# An antibody Fv against the Cyn operon transcriptional activator

The starting design is an antibody Fv set against the Cyn operon transcriptional activator of Pseudomonadota, possibly a single domain of that protein.

Target: MERLKRMSVFAKVVELGSFTAAARQLQMSVSSISQTVAKLEDDLQVKLLNRSTRSLGLTEAGKIYYQGCRRMLYEAPGGA

Starting design: VH: QVQLVQSGAELKKPGASVKLSCKASGYTFTRYEISWVKQATGQGLEWIGEIDPYNDNTYYNEKFKGRATLTADKSTSTAYMELRSLRSEDSAVYFCARRFVNTPFDIWGTGTTVTVSS VL: DIQMTQSPSSLSASVGDRVTITCKASDHIDGDLAWYQQKPGQAPRLLISGASDLETGVPSRFSGSGTGKDYTLTISSLQPEDFATYYCQQYRELPLTFGGGTKVEIK

The predicted pose of the binder on its target:
């Protein structure tokens, strides 16, 4: 469940392209969003997000992981 | 406790170089980016650039590109900024500060005063 | 580059006053706006991220609001420790840019 929460948060950030927008929709603080994504990257030992100059972007690992998150979330029991 | 401790004050002549240090403790150094910010006496804040210690990627404010060099040493959890060809306008307090992607600076260093005088 | 225009540059106020500081971005930053407090001889301190999210340990008398390009920091009842300089900063894109600052002084 903790991993599914982190995956959900990451997926929402990617969908909305913003930590601030994800924070508003998930009713979390920006700090909580950043800590969640940082913990996910730490556990995976990769970077998922680029430090983009214009918008939040995915690394190659991030693209692959995001697609996995979408499959898990659409088929996960919590999808009800 | 998370902190960034910076090196001591520097007195330099025009044309010299200075290399400032910023030692991180209390967190995983490679998880956050380190930026450097200039504040001249009685002036506002100006972003110089940042380094991602995970992969050593750097990003520079165009105003400082070619004169500033950012590096990081993972083994000592220390970020460095070298500023070359110093001018009197470079006299300022220089801060390091950390951030995660798409977030602001939550921890700032103690600041290092650089004085460039002829 | 996104320019941040902060106003006023200074203001005088008394303890207990309501203080409002504004910050305008030259392009949409979609709430990626922070507020910092800086006292003389100290590093800046993060007060607010995401335009309105108070950082841990920041008193509730501080609040932030705004959308698009226009943002506001409000101190609902000024306290003696709030006399400082305040900066806004966008973190939507590089280069990161700050407002010019607002010095809040004792009236």
């Amino acid at each position: 469940m903790e991993r599914l929460k982190r995956m959900s948060v990451f997926a929402k950030v990617v969908e909305l392209g913003s930590f601030t927008a994800a924070a508003r929709q998930l009713q979390m603080s920006v700090s909580s969003i950043s800590q969640t994504v940082a913990k996910l990257e730490d556990d995976l030992q990769v970077k998922l997000l680029n430090r983009s100059t214009r918008s939040l972007g995915l690394t190659e690992a991030g693209k692959i992981y995001y697609q996995g998150c979408r499959r898990m979330l659409y088929e996960a029991p919590g999808g009800a | 406790q998370v902190q960034l401790v910076q090196s001591g004050a520097e007195l330099k002549k025009p044309g010299a170089s200075v290399k400032l240090s910023c030692k991180a403790s209390g967190y995983t150094f490679t998880r956050y980016e380190i930026s450097w910010v200039k504040q001249a006496t009685g002036q506002g804040l100006e972003w110089i650039g940042e380094i991602d210690p995970y992969n050593d990627n750097t990003y520079y404010n165009e105003k400082f590109k070619g004169r500033a060099t950012l590096t990081a040493d993972k083994s000592t959890s220390t970020a460095y900024m070298e500023l070359r060809s110093l001018r009197s306008e470079d006299s300022a307090v220089y801060f390091c500060a950390r951030r995660f992607v798409n977030t602001p600076f939550d921890i700032w260093g103690t600041g290092t005063t650089v004085t460039v005088s002829s | 580059d996104i320019q941040m225009t902060q106003s006023p540059s200074s203001l005088s106020a008394s303890v207990g006053d309501r203080v409002t500081i504004t910050c305008k971005a030259s392009d949409h930053i979609d709430g990626d706006l922070a507020w910092y407090q800086q006292k003389p001889g100290q590093a800046p301190r993060l007060l607010i991220s995401g335009a309105s999210d108070l950082e841990t340990g920041v008193p509730s008398r501080f609040s932030g609001s705004g959308t698009g390009k226009d943002y506001t920091l409000t101190i609902s009842s000024l306290q003696p420790e709030d006399f400082a300089t305040y900066y806004c900063q966008q973190y939507r894109e590089l280069p990161l840019t700050f407002g010019g600052g607002t010095k809040v002084e004792i009236k």

Binder residues carry HC or LC, for heavy or light chain, and are numbered sequentially along each chain rather than by an antibody scheme. Residues without a prefix are the target's. All structures and binding effects here are computed, not measured.

CDR-H3 occupies the middle of the site. HC F100 lies against helical residues F19, S34, V37 and A38, while HC V101 reaches strand residues L49, R51 and L56. Around them, salt bridges join HC R31 to D42, HC D52 to K47 and LC E93 to R54. Each variant is built on, and compared with, the best design so far, the incumbent.

## LC L94T

LC L94, in CDR-L3, only grazes T53. The LC L94T variant, set against the incumbent, is predicted to be a stronger binder, and it takes over.

The threonine brushes R51, and HC R31 gains a hydrogen bond to the E41 backbone. A small polar side chain may suit these polar neighbours better than leucine, though such light contact explains little.

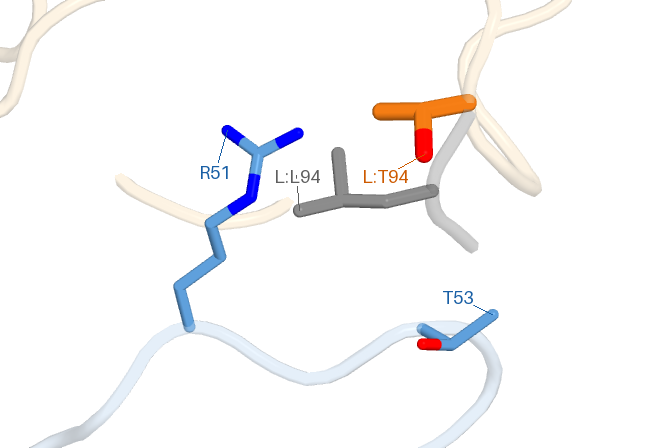
LC L94T beside R51 and T53, with the old side chain gray, the new one orange and target residues blue. The close-ups each come from a single predicted structure, whose polar contacts are dashed; the text follows the consensus of the predictions, so the two can differ.

## LC E55A + LC T94Y

LC E55, in CDR-L2, hydrogen-bonds to S31, and LC T94 lightly touches R51. With both swaps present, the binder's hold is expected to loosen, so neither is kept.

The tyrosine rests on R51, but the alanine makes no lasting contact, and HC R31 loses its bond to the E41 backbone. Removing the S31 hydrogen bond is a plausible cost, although the swaps cannot be judged separately.

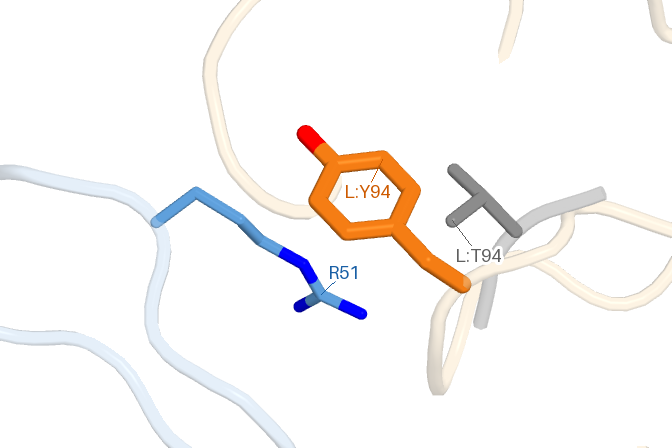
LC T94Y with R51.

## HC R31L

HC R31, in CDR-H1, lies against E41 and D42, forms a salt bridge with E41 and hydrogen-bonds to the backbone of E41 and V46. The HC R31L mutant looks like an improvement in the model and becomes the incumbent.

Leucine packs against E41, D42, V46 and K47, and new hydrogen bonds appear from HC T28 to Q45 and from LC D53 to the V30 and S31 backbone. Charged residues also have hydrocarbon stems, and covering these may be worth more than an ion pair that competes with water.

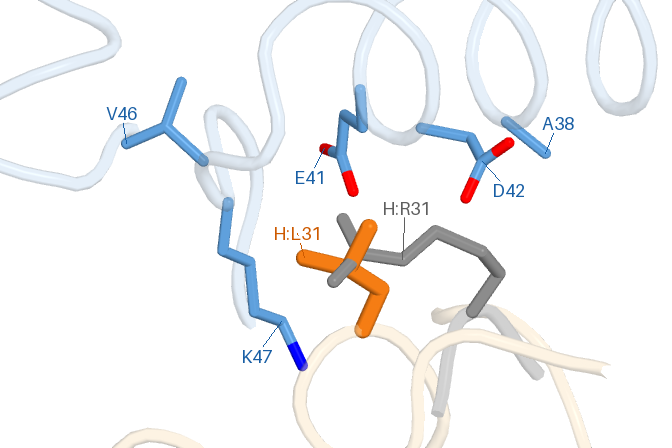
HC R31L among A38, E41, D42, V46 and K47.

## HC N102L

In the incumbent, HC N102 of CDR-H3 leans on L56. For this binder, HC N102L is predicted to be binding-neutral, and asparagine stays.

Leucine also meets L56, while HC V101 loses its packing against L49 and L56. The added hydrophobicity seems to redistribute contact without extending it.

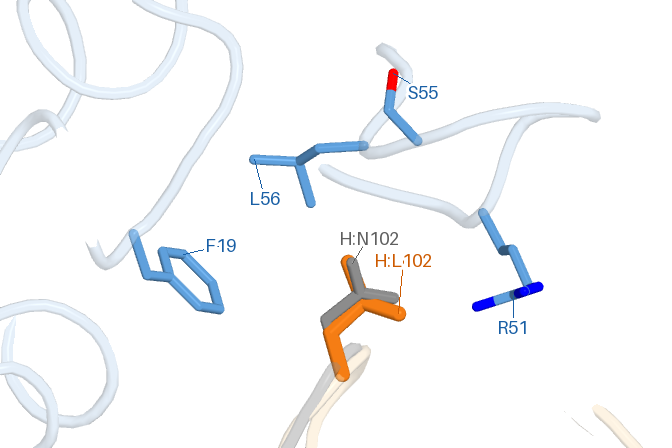
HC N102L near F19, R51, S55 and L56.

## HC Y54F

HC Y54, in CDR-H2, lies along K47. The modelled interaction between the target and the HC Y54F variant suffers, and the swap is dropped.

Phenylalanine still covers K47, but the bond from HC T28 to Q45 and the contact of HC L31 with V46 disappear. The ring may need some polarity here, though no direct hydrogen bond from the tyrosine accounts for the difference.

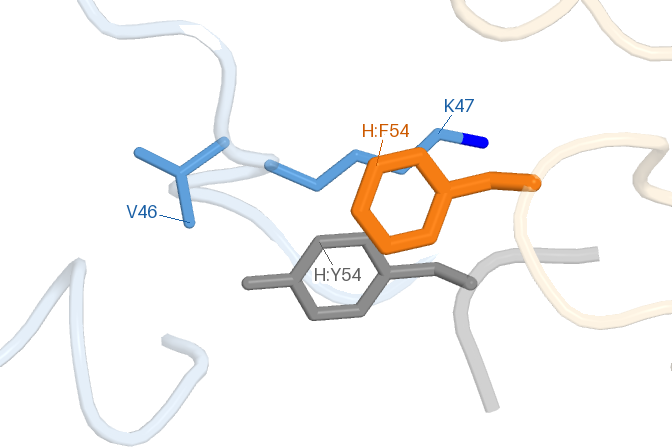
HC Y54F beside V46 and K47.

## HC R99K + LC G31S + LC T94D

HC R99 sits close to the like-charged R51, LC G31 has no stable contact, and LC T94 skims R51. Together, these swaps are predicted to make the Fv bind better, and all are carried forward.

LC D94 forms a salt bridge with R51 and settles against T53, backbone hydrogen-bonded to backbone. HC K99 remains a positive charge near R51, LC S31 grazes T20, and HC E33 trades its R51 salt bridge for packing. The aspartate offers the clearest chemical rationale, but its share is not isolated.

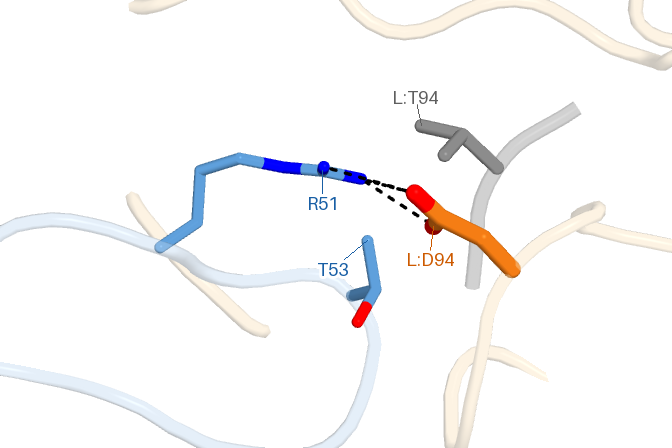
LC T94D with R51 and T53.

## HC L31K

HC L31 packs against E41, D42 and K47, and its backbone hydrogen-bonds to K47. The HC L31K variant is computed to be a weaker binder than the incumbent, so leucine remains.

Lysine keeps the backbone bond but loses the packing, and forms no salt bridge with either acid. As with the original arginine, a long cation appears to serve this patch less well than a compact hydrophobe.

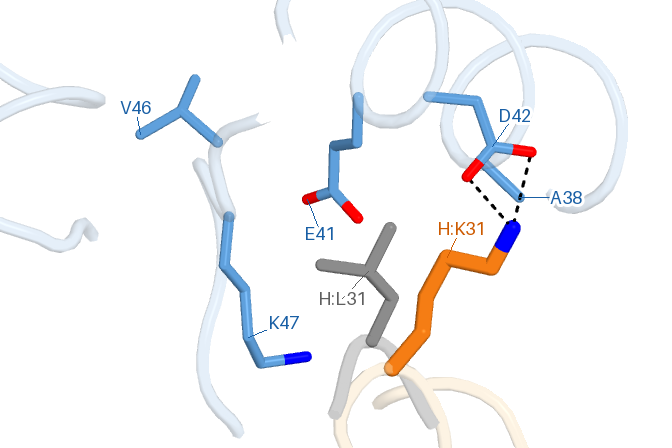
HC L31K among A38, E41, D42, V46 and K47.

## HC Y59F

HC Y59, in CDR-H2, rests against R51 and T53. With HC Y59F present, predicted binding holds steady, and the incumbent stands.

Phenylalanine gives up T53 but stays on R51. The ring against the arginine probably supplies most of this position's value.

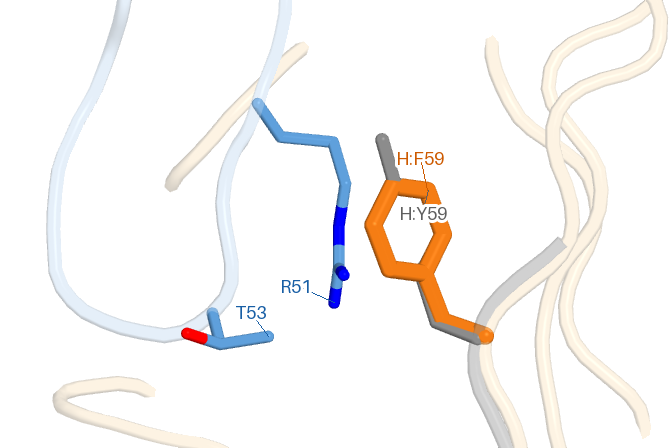
HC Y59F beside R51 and T53.

## LC Y91R + LC D94W

LC Y91, in CDR-L3, brushes T20 and V30, while LC D94 pairs with R51 and bonds to the T53 backbone. This mutant looks like a large step backward in the model and is set aside.

The pose shifts. The arginine finds no steady partner, the tryptophan lies on S52 and R54, and HC L31 loses E41 and K47. Exchanging an acid for a bulky ring while adding positive charge plausibly disrupts the fit around R51.

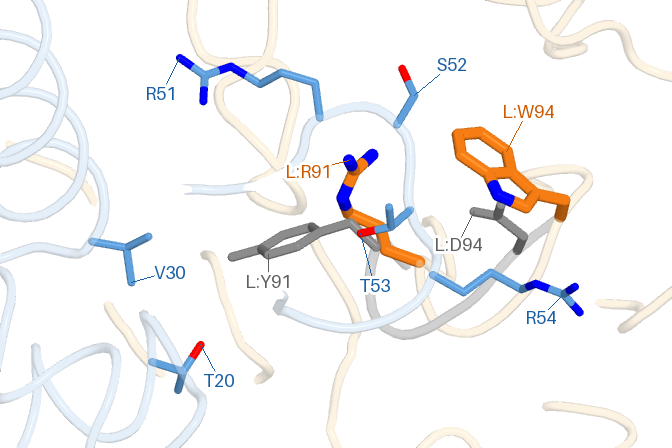
LC D94W and LC Y91R with T20, V30, R51, S52, T53 and R54.

## LC S31D

LC S31, in CDR-L1, just reaches T20. LC S31D is expected to neither help nor hinder binding, and serine is retained.

The aspartate gains a salt bridge with R24. At the rim of the site, that pairing may only repay the cost of shedding water.

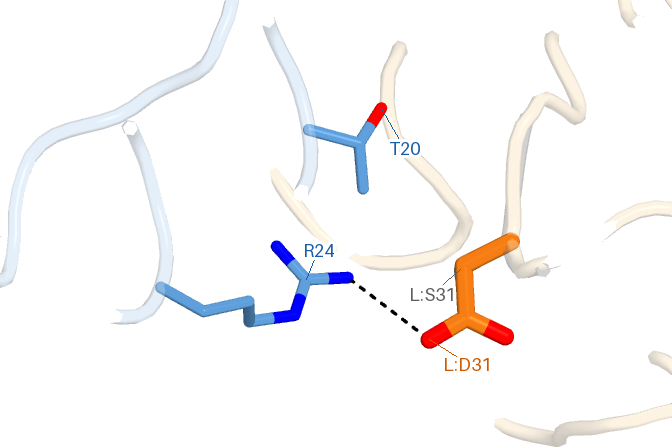
LC S31D near T20 and R24.

## LC Y91R

This swap alone replaces LC Y91, with its light touch on T20 and V30. The predicted interaction suffers, and tyrosine stays.

Arginine again has no lasting contact, and R24 loses its hydrogen bond with LC G50 and its salt bridge with LC D53. The tyrosine may therefore support its neighbours. The decline is smaller than in the double variant, suggesting that LC D94W adds harm there.

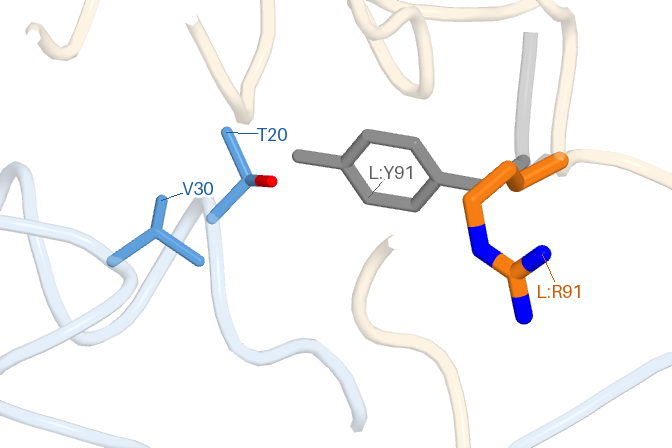
LC Y91R near T20 and V30.

## HC Y54H

HC Y54 still lies along K47. With HC Y54H, the Fv is predicted to bind no differently, leaving the incumbent in place.

Histidine preserves the K47 packing. Since it matches tyrosine where phenylalanine falls short, a ring bearing a polar group seems to be the preference.

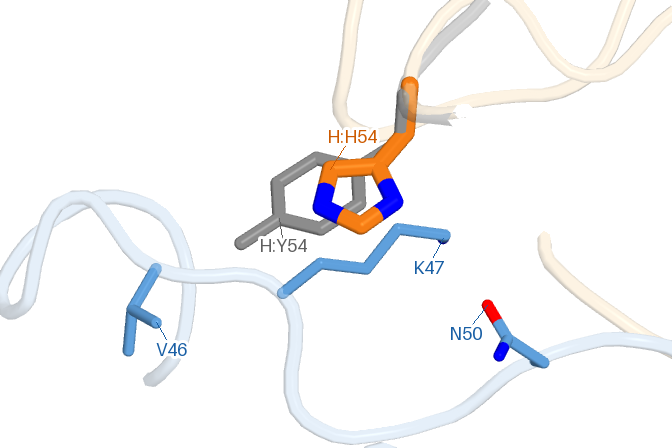
HC Y54H with V46, K47 and N50.

## HC Y54R + LC D32Y + LC E93Y

HC Y54 covers K47, LC D32 hydrogen-bonds to T20, and LC E93 lies against R54 in a salt bridge. This variant is modelled as a far weaker binder than the incumbent and is discarded.

HC R54 brings a positive charge up against K47, LC Y32 bonds to S18 instead, and LC Y93 merely grazes T53. Repulsion and the lost pairings could all contribute, and no single swap can be blamed.

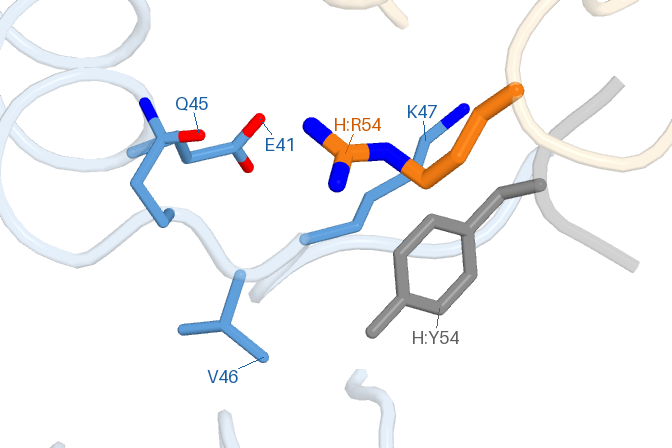
HC Y54R among E41, Q45, V46 and K47.

## HC F100H + HC N102W

HC F100 packs against F19, S34, V37, A38 and E41, and HC N102 now hydrogen-bonds to the S55 backbone. Provided both swaps are present, the binder's hold is expected to tighten, and this variant becomes the incumbent.

Histidine keeps F19, V37 and A38 while hydrogen-bonding to S34 and E41. Tryptophan retains the S55 bond and spreads over R51, T53, R54, S55 and L56. Each ring combines packing with polar bonding, which likely suits these mixed surfaces, though neither swap is tested alone.

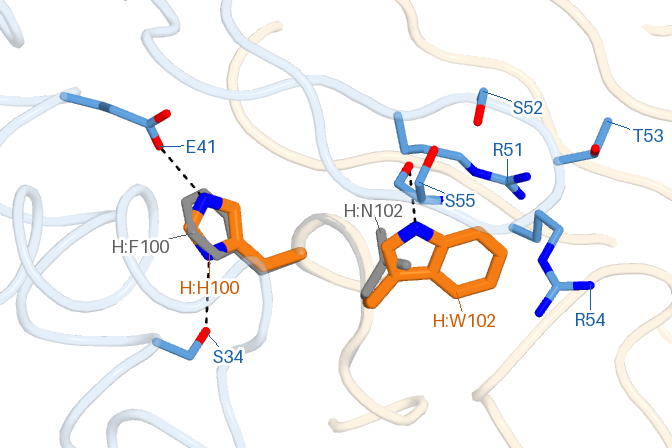
HC F100H and HC N102W with S34, E41, R51, S52, T53, R54 and S55.

## HC H100Y

HC H100 sits on F19, V37 and A38 and bonds to S34 and E41. In the prediction, the HC H100Y mutant looks like a wash, so histidine stays.

Tyrosine covers the same patch and keeps the E41 hydrogen bond, touching S34 without bonding to it. Either polar ring appears adequate.

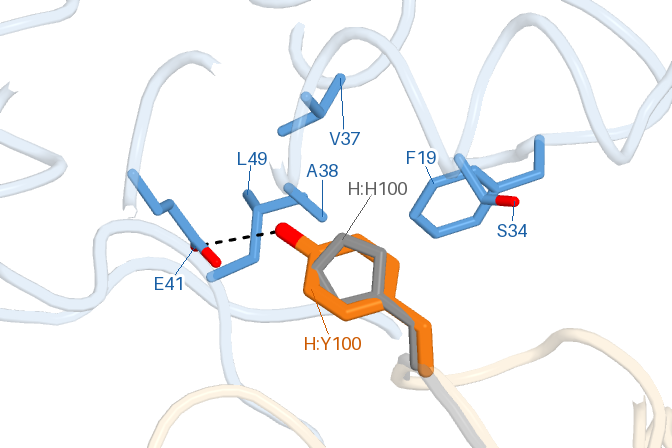
HC H100Y among F19, S34, V37, A38, E41 and L49.

## The final design

The best design overall carries HC R31L + HC R99K + HC F100H + HC N102W + LC G31S + LC L94D. It is predicted to bind far better than the start, with a confidently modelled interface.

Final design: VH: QVQLVQSGAELKKPGASVKLSCKASGYTFTLYEISWVKQATGQGLEWIGEIDPYNDNTYYNEKFKGRATLTADKSTSTAYMELRSLRSEDSAVYFCARKHVWTPFDIWGTGTTVTVSS VL: DIQMTQSPSSLSASVGDRVTITCKASDHIDSDLAWYQQKPGQAPRLLISGASDLETGVPSRFSGSGTGKDYTLTISSLQPEDFATYYCQQYREDPLTFGGGTKVEIK

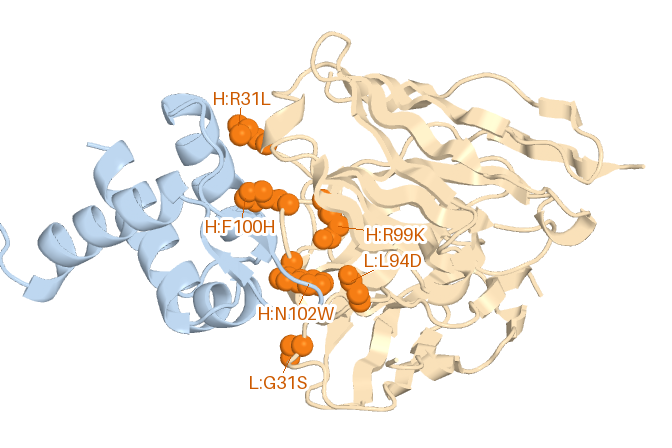
The final complex, with the target pale blue, the binder pale orange and side chains that differ from the start as orange spheres.

## What this target wants

The predictions favor a CDR-H3 that spans helix and strand: histidine or tyrosine at HC 100 against F19, V37, A38 and E41, with HC V101 on L49 and L56. The best design adds tryptophan at HC 102, across the stretch from R51 to L56. Around R51, the models favor an aromatic ring at HC 59 and, as part of a combined change, aspartate at LC 94. Near K47, they favor leucine at HC 31 and a polar ring at HC 54.

They argue against lysine or arginine at HC 31, phenylalanine at HC 54 and arginine at LC 91. Less certainly, since these swaps come only in combination, they discourage bulky rings at LC 94, a cation at HC 54 and removal of the acids at LC 32, LC 55 and LC 93. An extra salt bridge at the rim brings no predicted gain by itself.